# Fitting a nanobody to a DUF4391 domain-containing protein

An arginine projects from a helix of the target, a DUF4391 domain-containing protein from Flavobacteriia, placing a positive charge near an asparagine and a group of nonpolar side chains. The binder facing this site is a 119-residue nanobody.

Target sequence: MVNELLSKSLKLPSQCWVKQKLPKTFFKRNFELTISEKKFLDEGNIIQQMEVTALVNVETSNISTFKDEYVTYEEIIFITVQTTHEQFDRQKNKIVDFIHKFIPNPTVVILHDVKQLLFSVAEKRINQNDNSKSVVEKTYISKSISFENQDNATSKFLDELSFEKANKINLFNYYQHFIQCCIGLQTAQINGTFVARPYQRSKEDAYVMEEIETLKYSIAALENQAKKETQLTEMVFINTEINKHRSKIEELTNKLSK

Starting nanobody: QVQLVESGGGLVQAGGSLRLSCTASGRTSGLQESAWFRQAPGKEREFLATVTELFRVTYYMDSVKGRFTISRDKGKNTVYLQMDSLKPEDTAVYYCTANRGFVEEWQYWGQGTQVTVSS

Folding the sequences together gives this model.
Amino acid sequence: MVNELLSKSLKLPSQCWVKQKLPKTFFKRNFELTISEKKFLDEGNIIQQMEVTALVNVETSNISTFKDEYVTYEEIIFITVQTTHEQFDRQKNKIVDFIHKFIPNPTVVILHDVKQLLFSVAEKRINQNDNSKSVVEKTYISKSISFENQDNATSKFLDELSFEKANKINLFNYYQHFIQCCIGLQTAQINGTFVARPYQRSKEDAYVMEEIETLKYSIAALENQAKKETQLTEMVFINTEINKHRSKIEELTNKLSK
Amino acid sequence: QVQLVESGGGLVQAGGSLRLSCTASGRTSGLQESAWFRQAPGKEREFLATVTELFRVTYYMDSVKGRFTISRDKGKNTVYLQMDSLKPEDTAVYYCTANRGFVEEWQYWGQGTQVTVSS
């Protein structure tokens, strides 16, 4: 059950928990949605339910606010979104992007189906043309976590999300802790080990992981090209490029381990 | 039960300002969404602006954006509509509305307050 896992993992102060249903009409009523965004929201098997699960602010947590000319951290919102098992992998990026785009607050999105969940967090800045709105600069999505079968890295990740372990100097640092943990779980997919690294190192790791993914897509494209190629010299060239990319991936993977 | 009472309406010259108040009484805990509507003679009720407790989001129709400001004072259970640069076409009965939690339909309505903008 997602609620039981979140309670045991996050260990938020009792006054943080809200658990209030967030209907789709809230978005239609309070935001300017495009036609395609309305259609996406109205698809019954993509977003089945949304809930404001918890609020972390000065009053509920005693963690100080943080605000400068670029960012505002006065309230962190935990939103749980239910989807179907069929749609989970297909739609996960669109679902989390929709939430991060419209909710201006720093948000921890928990996407789940009947078997698994994932976390998503985002870095946002104040919209310079309208200070009441935000612009998403970067989105982070954890790997999926099974409710029943959790490996050692996943268990350490869930334990590290605990309110007691987070940096609580202010709400910006508290939210950064979730970013660090999400990135740490992503790197654990590559090197097998979960580590919650300092924020700046975690951001560097995220860019390294993006480069690895880009190289993997390039390799897949080159492999498909090689299947269609009949000239020997061109096949050798394609395989040489594949090997260069694989060597670069190995180099980048070693960087993540250090 | 929640009762909403609007106040602050009246007669004002074009270009002037008014501040409307909507005070909630009764079982006010859990009110999450508040809005202002208006209805001009012979016309349908028109949505103007919303404010939410959660997320602290405000939203305005284009016809009033930049001229009207919605706000709330949780301690006084009051929602305000500051109306600046008023025009004769802003003449209407102004209604406030509120919801407990997040619900599909607006639950509670005030009786309305008359705003008349003269040229």
């Amino acid at each position: 059950m997602v609620n039981e896992l979140l309670s045991k993992s996050l260990k938020l102060p009792s006054q943080c928990w809200v658990k209030q249903k967030l209907p789709k009409t809230f978005f239609k009523r309070n935001f300017e949605l495009t036609i395609s965004e309305k259609k996406f929201l109205d698809e019954g098997n993509i977003i089945q339910q949304m809930e404001v699960t918890a609020l972390v602010n000065v009053e509920t947590s005693n963690i100080s606010t943080f605000k400068d000319e670029y960012v505002t951290y006065e309230e962190i919102i935990f939103i749980t979104v239910q989807t179907t098992h069929e749609q989970f992998d297909r739609q996960k990026n669109k679902i989390v992007d929709f939430i991060h785009k419209f909710i201006p607050n720093p948000t921890v999105v928990i996407l789940h189906d009947v078997k698994q969940l994932l976390f998503s967090v985002a870095e946002k800045r104040i919209n310079q043309n309208d200070n009441s709105k935000s612009v998403v600069e970067k989105t982070y999505i954890s790997k999926s976590i099974s409710f029943e079968n959790q490996d050692n890295a996943t268990s350490k990740f869930l334990d590290e999300l605990s309110f007691e372990k987070a940096n609580k100097i202010n709400l910006f640092n508290y939210y950064q802790h979730f970013i660090q943990c999400c990135i740490g779980l992503q790197t654990a997919q590559i090197n097998g080990t979960f580590v919650a690294r300092p924020y700046q190192r975690s951001k560097e790791d995220a860019y390294v992981m993006e480069e690895i993914e880009t190289l993997k897509y390039s390799i897949a494209a080159l492999e498909n090209q090689a299947k269609k190629e009949t000239q020997l010299t061109e096949m050798v060239f394609i395989n040489t490029e594949i090997n260069k990319h694989r060597s670069k991936i190995e180099e980048l993977t070693n960087k993540l381990s250090k | 039960q929640v009762q909403l009472v609007e106040s602050g309406g009246g007669l004002v010259q074009a270009g002037g300002s008014l501040r409307l108040s909507c005070t909630a009484s009764g079982r006010t805990s859990g009110l999450q969404e508040s809005a202002w509507f208006r209805q001009a003679p012979g016309k349908e009720r028109e949505f103007l602006a919303t404010v939410t407790e959660l997320f602290r989001v405000t939203y305005y129709m284009d016809s009033v954006k930049g001229r009207f400001t919605i706000s709330r004072d949780k301690g006084k259970n009051t929602v305000y509509l500051q109306m600046d640069s008023l025009k004769p076409e802003d003449t209407a009965v102004y209604y406030c509305t509120a919801n407990r939690g997040f619900v599909e339909e607006w639950q509670y309505w005030g009786q309305g307050t008359q705003v008349t903008v003269s040229s």

Binding was never measured, and every structure and outcome here is a computed prediction. Numbering runs sequentially along each chain rather than by an antibody scheme. Every substitution is made in the best nanobody so far, called the parent sequence, which changes only where stated.

## 1. p.Phe55His

Binder Phe55, in CDR2, nestles among target Leu22, Phe26, Val52, Ile77 and Ile103. Is the predicted effect of p.Phe55His on affinity positive, negative or null?

Strongly negative. The mutant has no reliable placement on the target. Histidine is probably too polar for this oily patch.

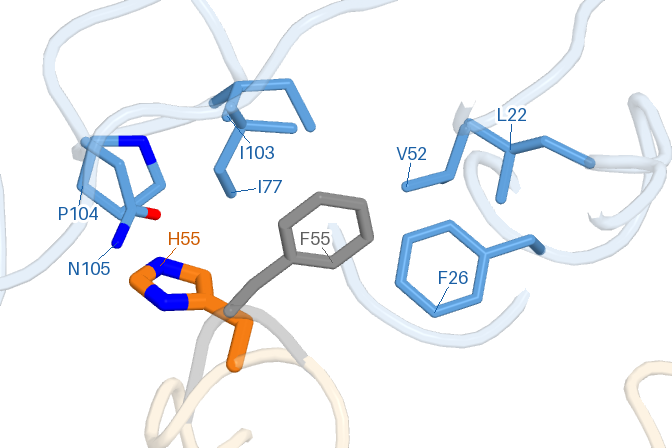
Close-up of p.Phe55His overlaid on the parent pose, with the old side chain gray, the new one orange, and target residues including Phe26 and Ile77 blue. Only one of the repeated predictions is pictured each time, with dashes for its possible hydrogen bonds; the text counts only contacts that most of the models share.

## 2. p.Val103Asp

Binder Val103, in CDR3, hydrogen-bonds through its backbone to target Arg29. Does p.Val103Asp enhance predicted binding?

No, it is essentially unaltered. The backbone bond persists, and the added negative charge forms no salt bridge with the arginine.

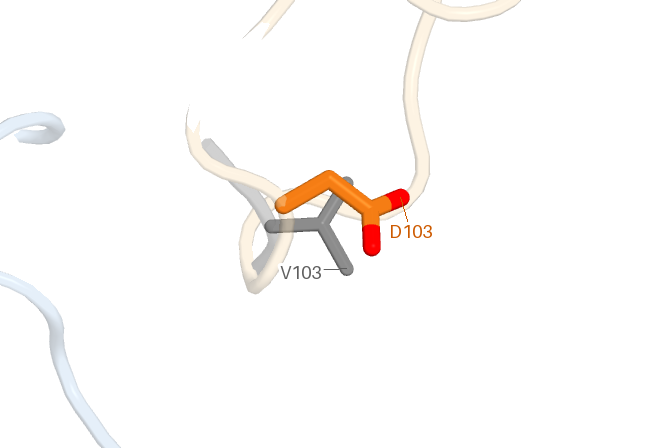
Close-up of p.Val103Asp, with no target residue near enough to draw.

## 3. p.Val103Ala

The substitution p.Val103Ala trims that same valine, whose backbone meets target Arg29. Is it true that recognition would be impaired?

Not true; predicted recognition improves, and this mutant becomes the parent sequence. Alanine keeps the backbone bond, so the contacts do not explain the gain. A small side chain may suit the loop better.

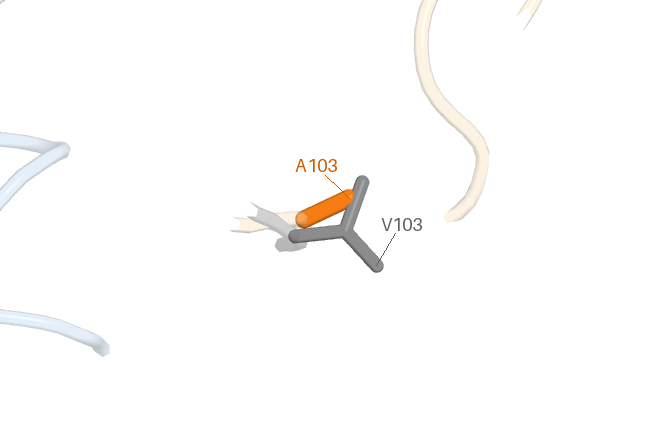
Close-up of p.Val103Ala, with no target residue within drawing range.

## 4. p.Trp106Glu

Binder Trp106, in CDR3, rests against target Arg29. How does p.Trp106Glu bind compared with the parent sequence?

Far more weakly, by prediction, and its placement becomes uncertain. Although glutamate complements arginine's charge, this spot probably needs a broad ring for the arginine to lie against.

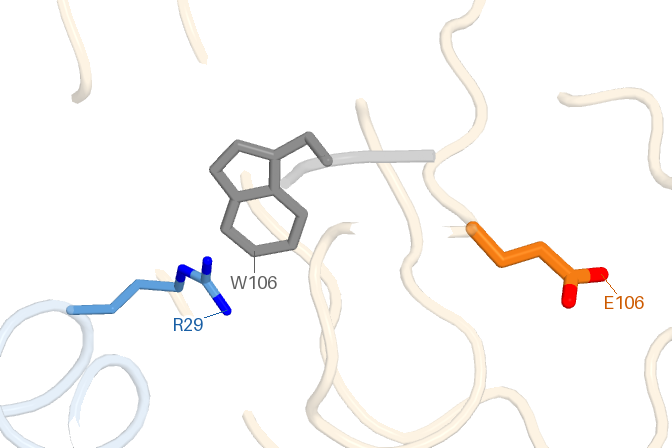
Close-up of p.Trp106Glu overlaid on the parent pose, beside target Arg29.

## 5. p.Arg56Phe

Binder Arg56, in CDR2, forms a salt bridge with target Glu74. How does computed binding shift, if at all, with p.Arg56Phe?

It hardly shifts. Phenylalanine gives up the bridge and makes no lasting target contact, suggesting that the charge pair contributes little.

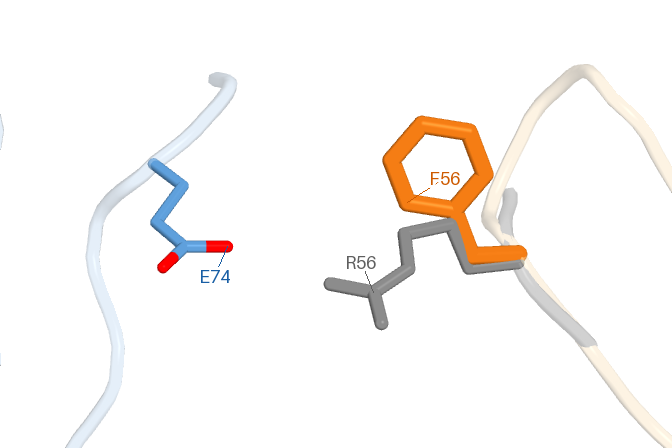
Close-up of p.Arg56Phe with target Glu74.

## 6. p.Glu104Asp

Binder Glu104, in CDR3, hydrogen-bonds to target Thr25 and, through its backbone, to target Arg29. Is predicted binding lower or higher after p.Glu104Asp?

Neither; it is essentially the same. Aspartate preserves both bonds, so an acid one carbon shorter apparently suffices.

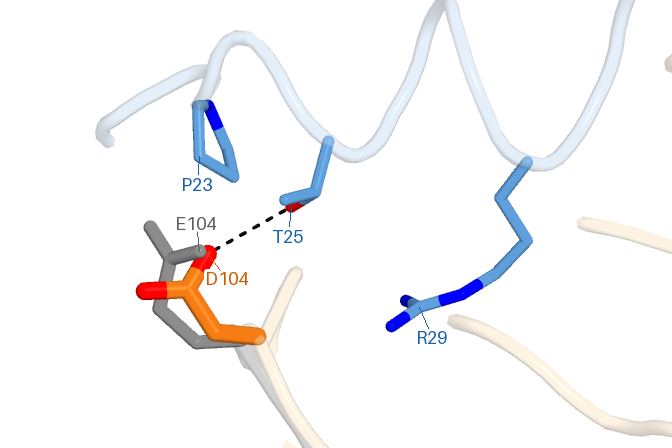
Close-up of p.Glu104Asp with target Pro23, Thr25 and Arg29.

## 7. p.Thr52Ser

Binder Thr52, in CDR2, leans on target Phe26. Is the modelled effect of p.Thr52Ser on affinity positive, negative or null?

Roughly null. Serine still touches the ring, which may explain why losing a methyl group costs so little.

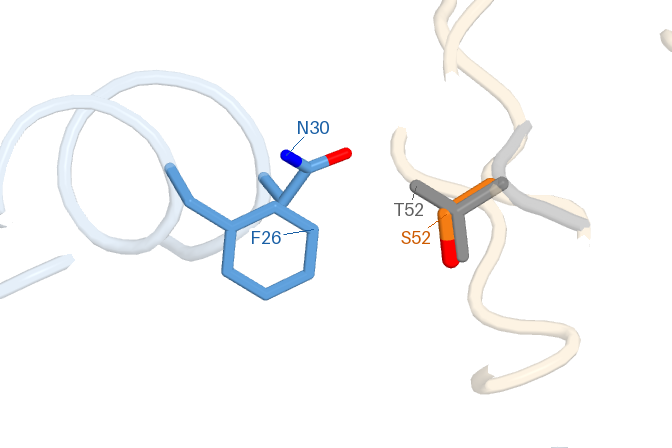
Close-up of p.Thr52Ser with target Phe26 and Asn30.

## 8. p.Glu33Arg

Binder Glu33, in CDR1, forms a salt bridge with target Arg29 and a hydrogen bond with target Asn30. Does p.Glu33Arg enhance predicted binding?

No, it reduces it sharply, and no dependable arrangement of the complex emerges. Reversing the charge probably turns attraction to the target's arginine into repulsion.

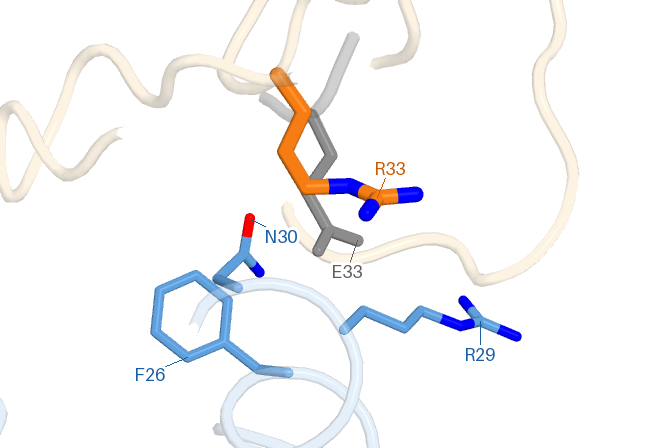
Close-up of p.Glu33Arg with target Phe26, Arg29 and Asn30.

## 9. p.Gly101Ala

Binder Gly101, in CDR3, only grazes target Gln20. Is it true that p.Gly101Ala would impair recognition?

Not true; predicted recognition stays steady. Alanine touches the glutamine just as lightly, while binder Glu33 gains contact with target Phe26. There seems to be room for a methyl group, but little reward.

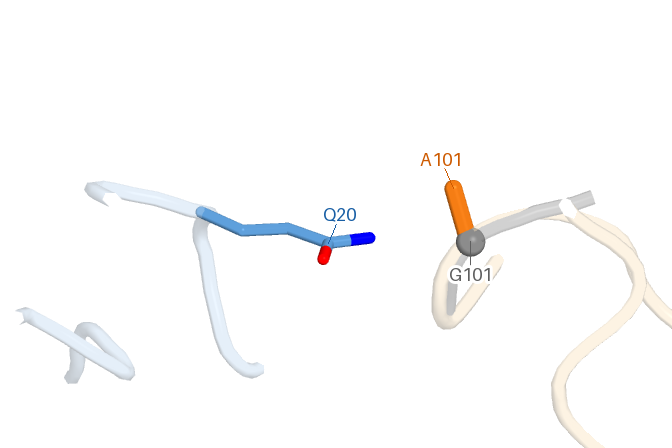
Close-up of p.Gly101Ala with target Gln20.

## 10. p.Glu33Leu

The substitution p.Glu33Leu puts a neutral side chain where the binder's glutamate engages target Arg29 and Asn30. How does this mutant bind compared with the parent sequence?

It is predicted to bind far more weakly, with no trustworthy pose. Leucine can supply neither polar interaction. Since both neutral and positive replacements fare badly, losing the carboxylate itself is the likely problem.

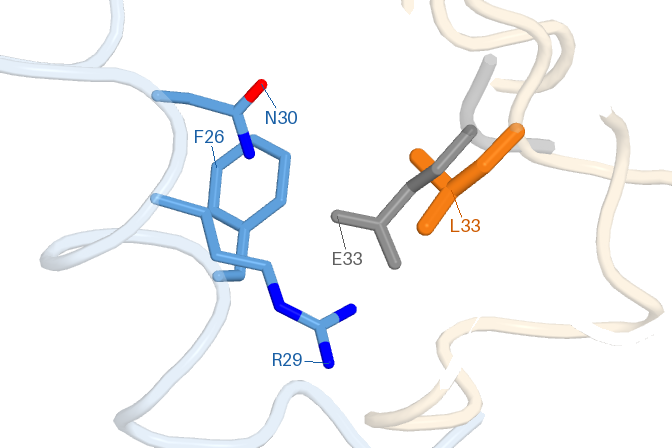
Close-up of p.Glu33Leu with target Phe26, Arg29 and Asn30.

## 11. p.Trp106Tyr

The indole of binder Trp106 lies against target Arg29. How does predicted binding shift, if at all, with p.Trp106Tyr?

It does not shift appreciably. Tyrosine keeps the contact, and binder Thr50 now also presses against target Asn30. Set beside the glutamate result, this suggests that an aromatic face is what matters.

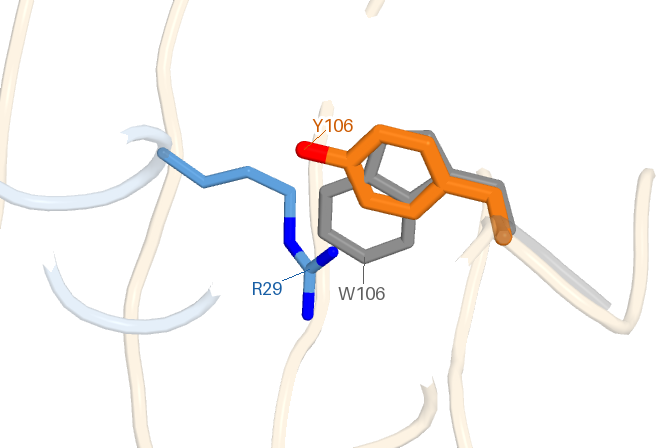
Close-up of p.Trp106Tyr with target Arg29.

## 12. p.Phe55His

With Ala103 in the parent sequence, binder Phe55 still touches target Leu22, Phe26, Val52, Ile77 and Ile103. Is computed binding lower or higher after p.Phe55His in this background?

Much lower. The placement is again unreliable, so the change in CDR3 apparently cannot compensate for a polar ring in the hydrophobic patch.

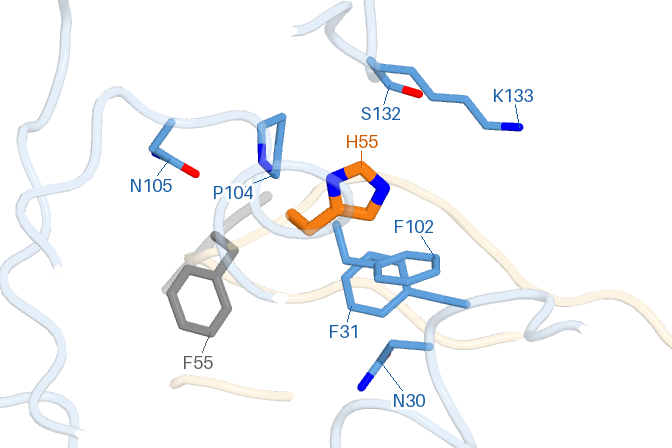
Close-up of p.Phe55His with target residues including Asn30, Phe31 and Pro104.

## 13. p.Val57Thr

Binder Val57, in CDR2, sits against target Phe31 and Pro104. Is the predicted effect of p.Val57Thr on affinity positive, negative or null?

Positive, and the substitution joins the parent sequence. Threonine keeps both contacts. Elsewhere, binder Glu33, Thr52 and Leu54 gain packing against target Phe26, Asn30 and Ile77, respectively, while binder Phe55 loses target Leu22. Threonine is shaped like valine but carries a hydroxyl, which may let the interface settle a little differently.

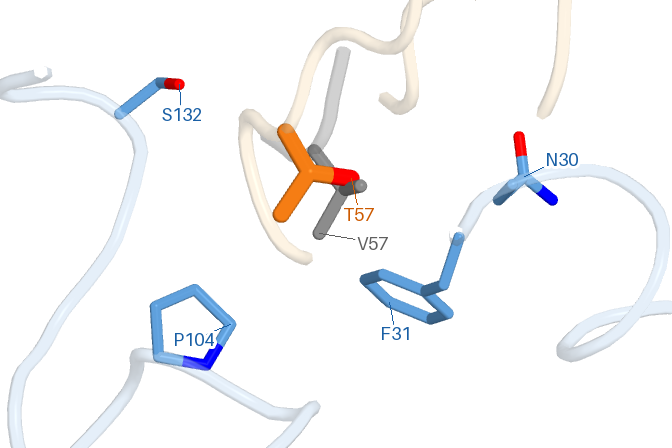
Close-up of p.Val57Thr with target Asn30, Phe31, Pro104 and Ser132.

## 14. p.Phe102Met

Binder Phe102, in CDR3, fits against target Gln20, Leu22, Pro23, Phe26 and Val52. Does p.Phe102Met enhance modelled binding?

No, it reduces it. Methionine keeps these partners except target Val52, and binder Phe55 regains target Leu22. A flexible chain probably fills this space less well than a rigid ring.

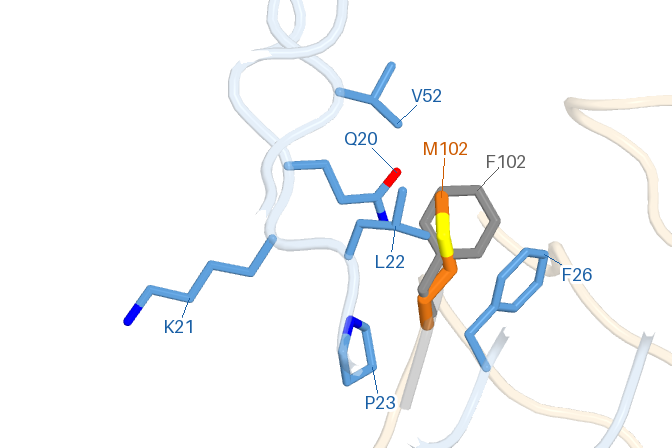
Close-up of p.Phe102Met with target residues including Leu22, Phe26 and Val52.

## 15. p.Phe102Tyr

The substitution p.Phe102Tyr adds a hydroxyl to the binder ring that meets target Gln20, Leu22, Pro23, Phe26 and Val52. Is it true that recognition would be impaired?

True; predicted recognition is severely impaired. Tyrosine loses only target Val52, as methionine does, so contacts alone do not explain the larger drop. The hydroxyl may be crowded, or buried without a hydrogen-bond partner.

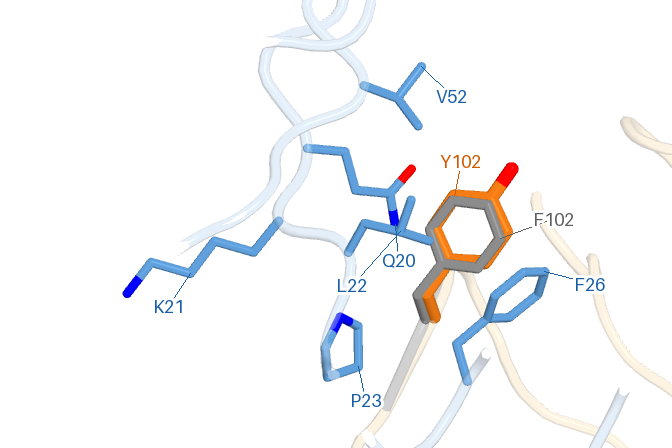
Close-up of p.Phe102Tyr with target residues including Leu22, Phe26 and Val52.

## 16. p.Thr52Val

Binder Thr52 now touches both Phe26 and Asn30 of the target. How does p.Thr52Val bind compared with the parent sequence?

It is predicted to bind more tightly and is carried forward. Valine keeps both partners while exchanging a hydroxyl for a methyl. Serine, which retains the hydroxyl, makes little difference in the earlier background, so the gain plausibly comes from a more nonpolar surface against the target's ring.

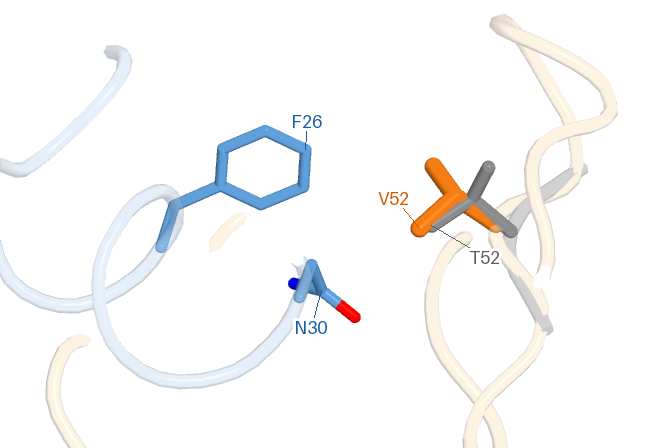
Close-up of p.Thr52Val with target Phe26 and Asn30.

## 17. p.Arg56Lys

Binder Arg56 still pairs with target Glu74. How does predicted binding shift, if at all, with p.Arg56Lys?

It stays about level. Lysine keeps the charge but loses the salt bridge, merely brushing target Ser132. As with phenylalanine, the bridge appears dispensable.

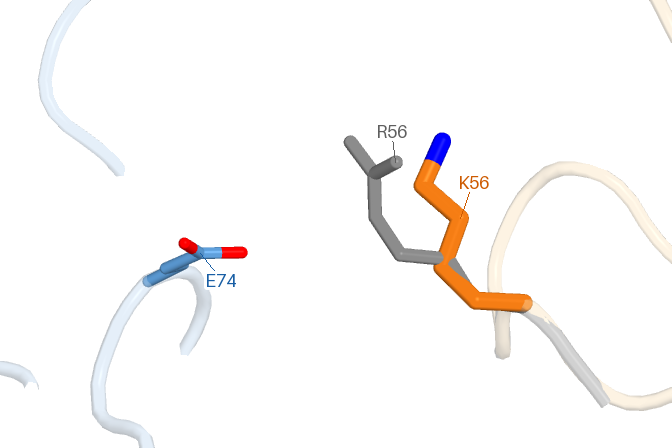
Close-up of p.Arg56Lys with target Glu74.

## What this target wants from a binder

The best design overall is mutant 16, carrying p.Thr52Val + p.Val57Thr + p.Val103Ala. Its interface is modelled with confidence, and its predicted binding is far better than that of the starting nanobody.

Final sequence: QVQLVESGGGLVQAGGSLRLSCTASGRTSGLQESAWFRQAPGKEREFLATVVELFRTTYYMDSVKGRFTISRDKGKNTVYLQMDSLKPEDTAVYYCTANRGFAEEWQYWGQGTQVTVSS

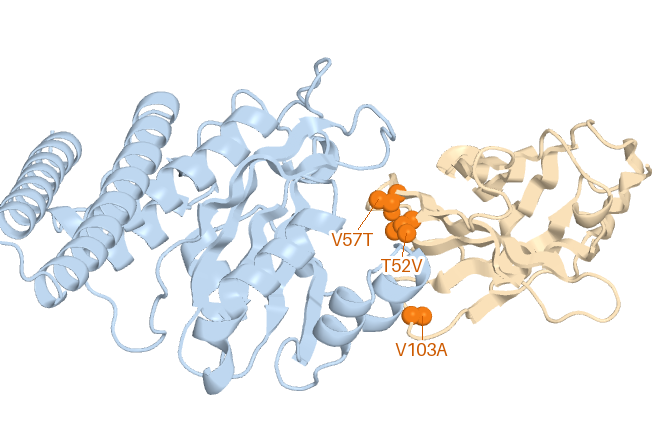
The whole final complex, with the target pale blue, the binder pale orange and the side chains that differ from the start as orange spheres.

Around target Arg29, the predictions favor glutamate at binder position 33 and an aromatic ring, tryptophan or tyrosine, at 106. Binder positions 103 and 104 hold the same arginine through their backbones, with alanine preferred at 103 and either acid accepted at 104.

Around target Phe26, they favor phenylalanine at binder positions 55 and 102 and valine at 52. Against target Phe31 and Pro104, they prefer threonine to valine at binder position 57. Binder positions 56 and 101 tolerate the replacements tried.

The predictions argue against giving the binder a positive or nonpolar residue at 33, glutamate at 106, histidine at 55, or methionine and especially tyrosine at 102.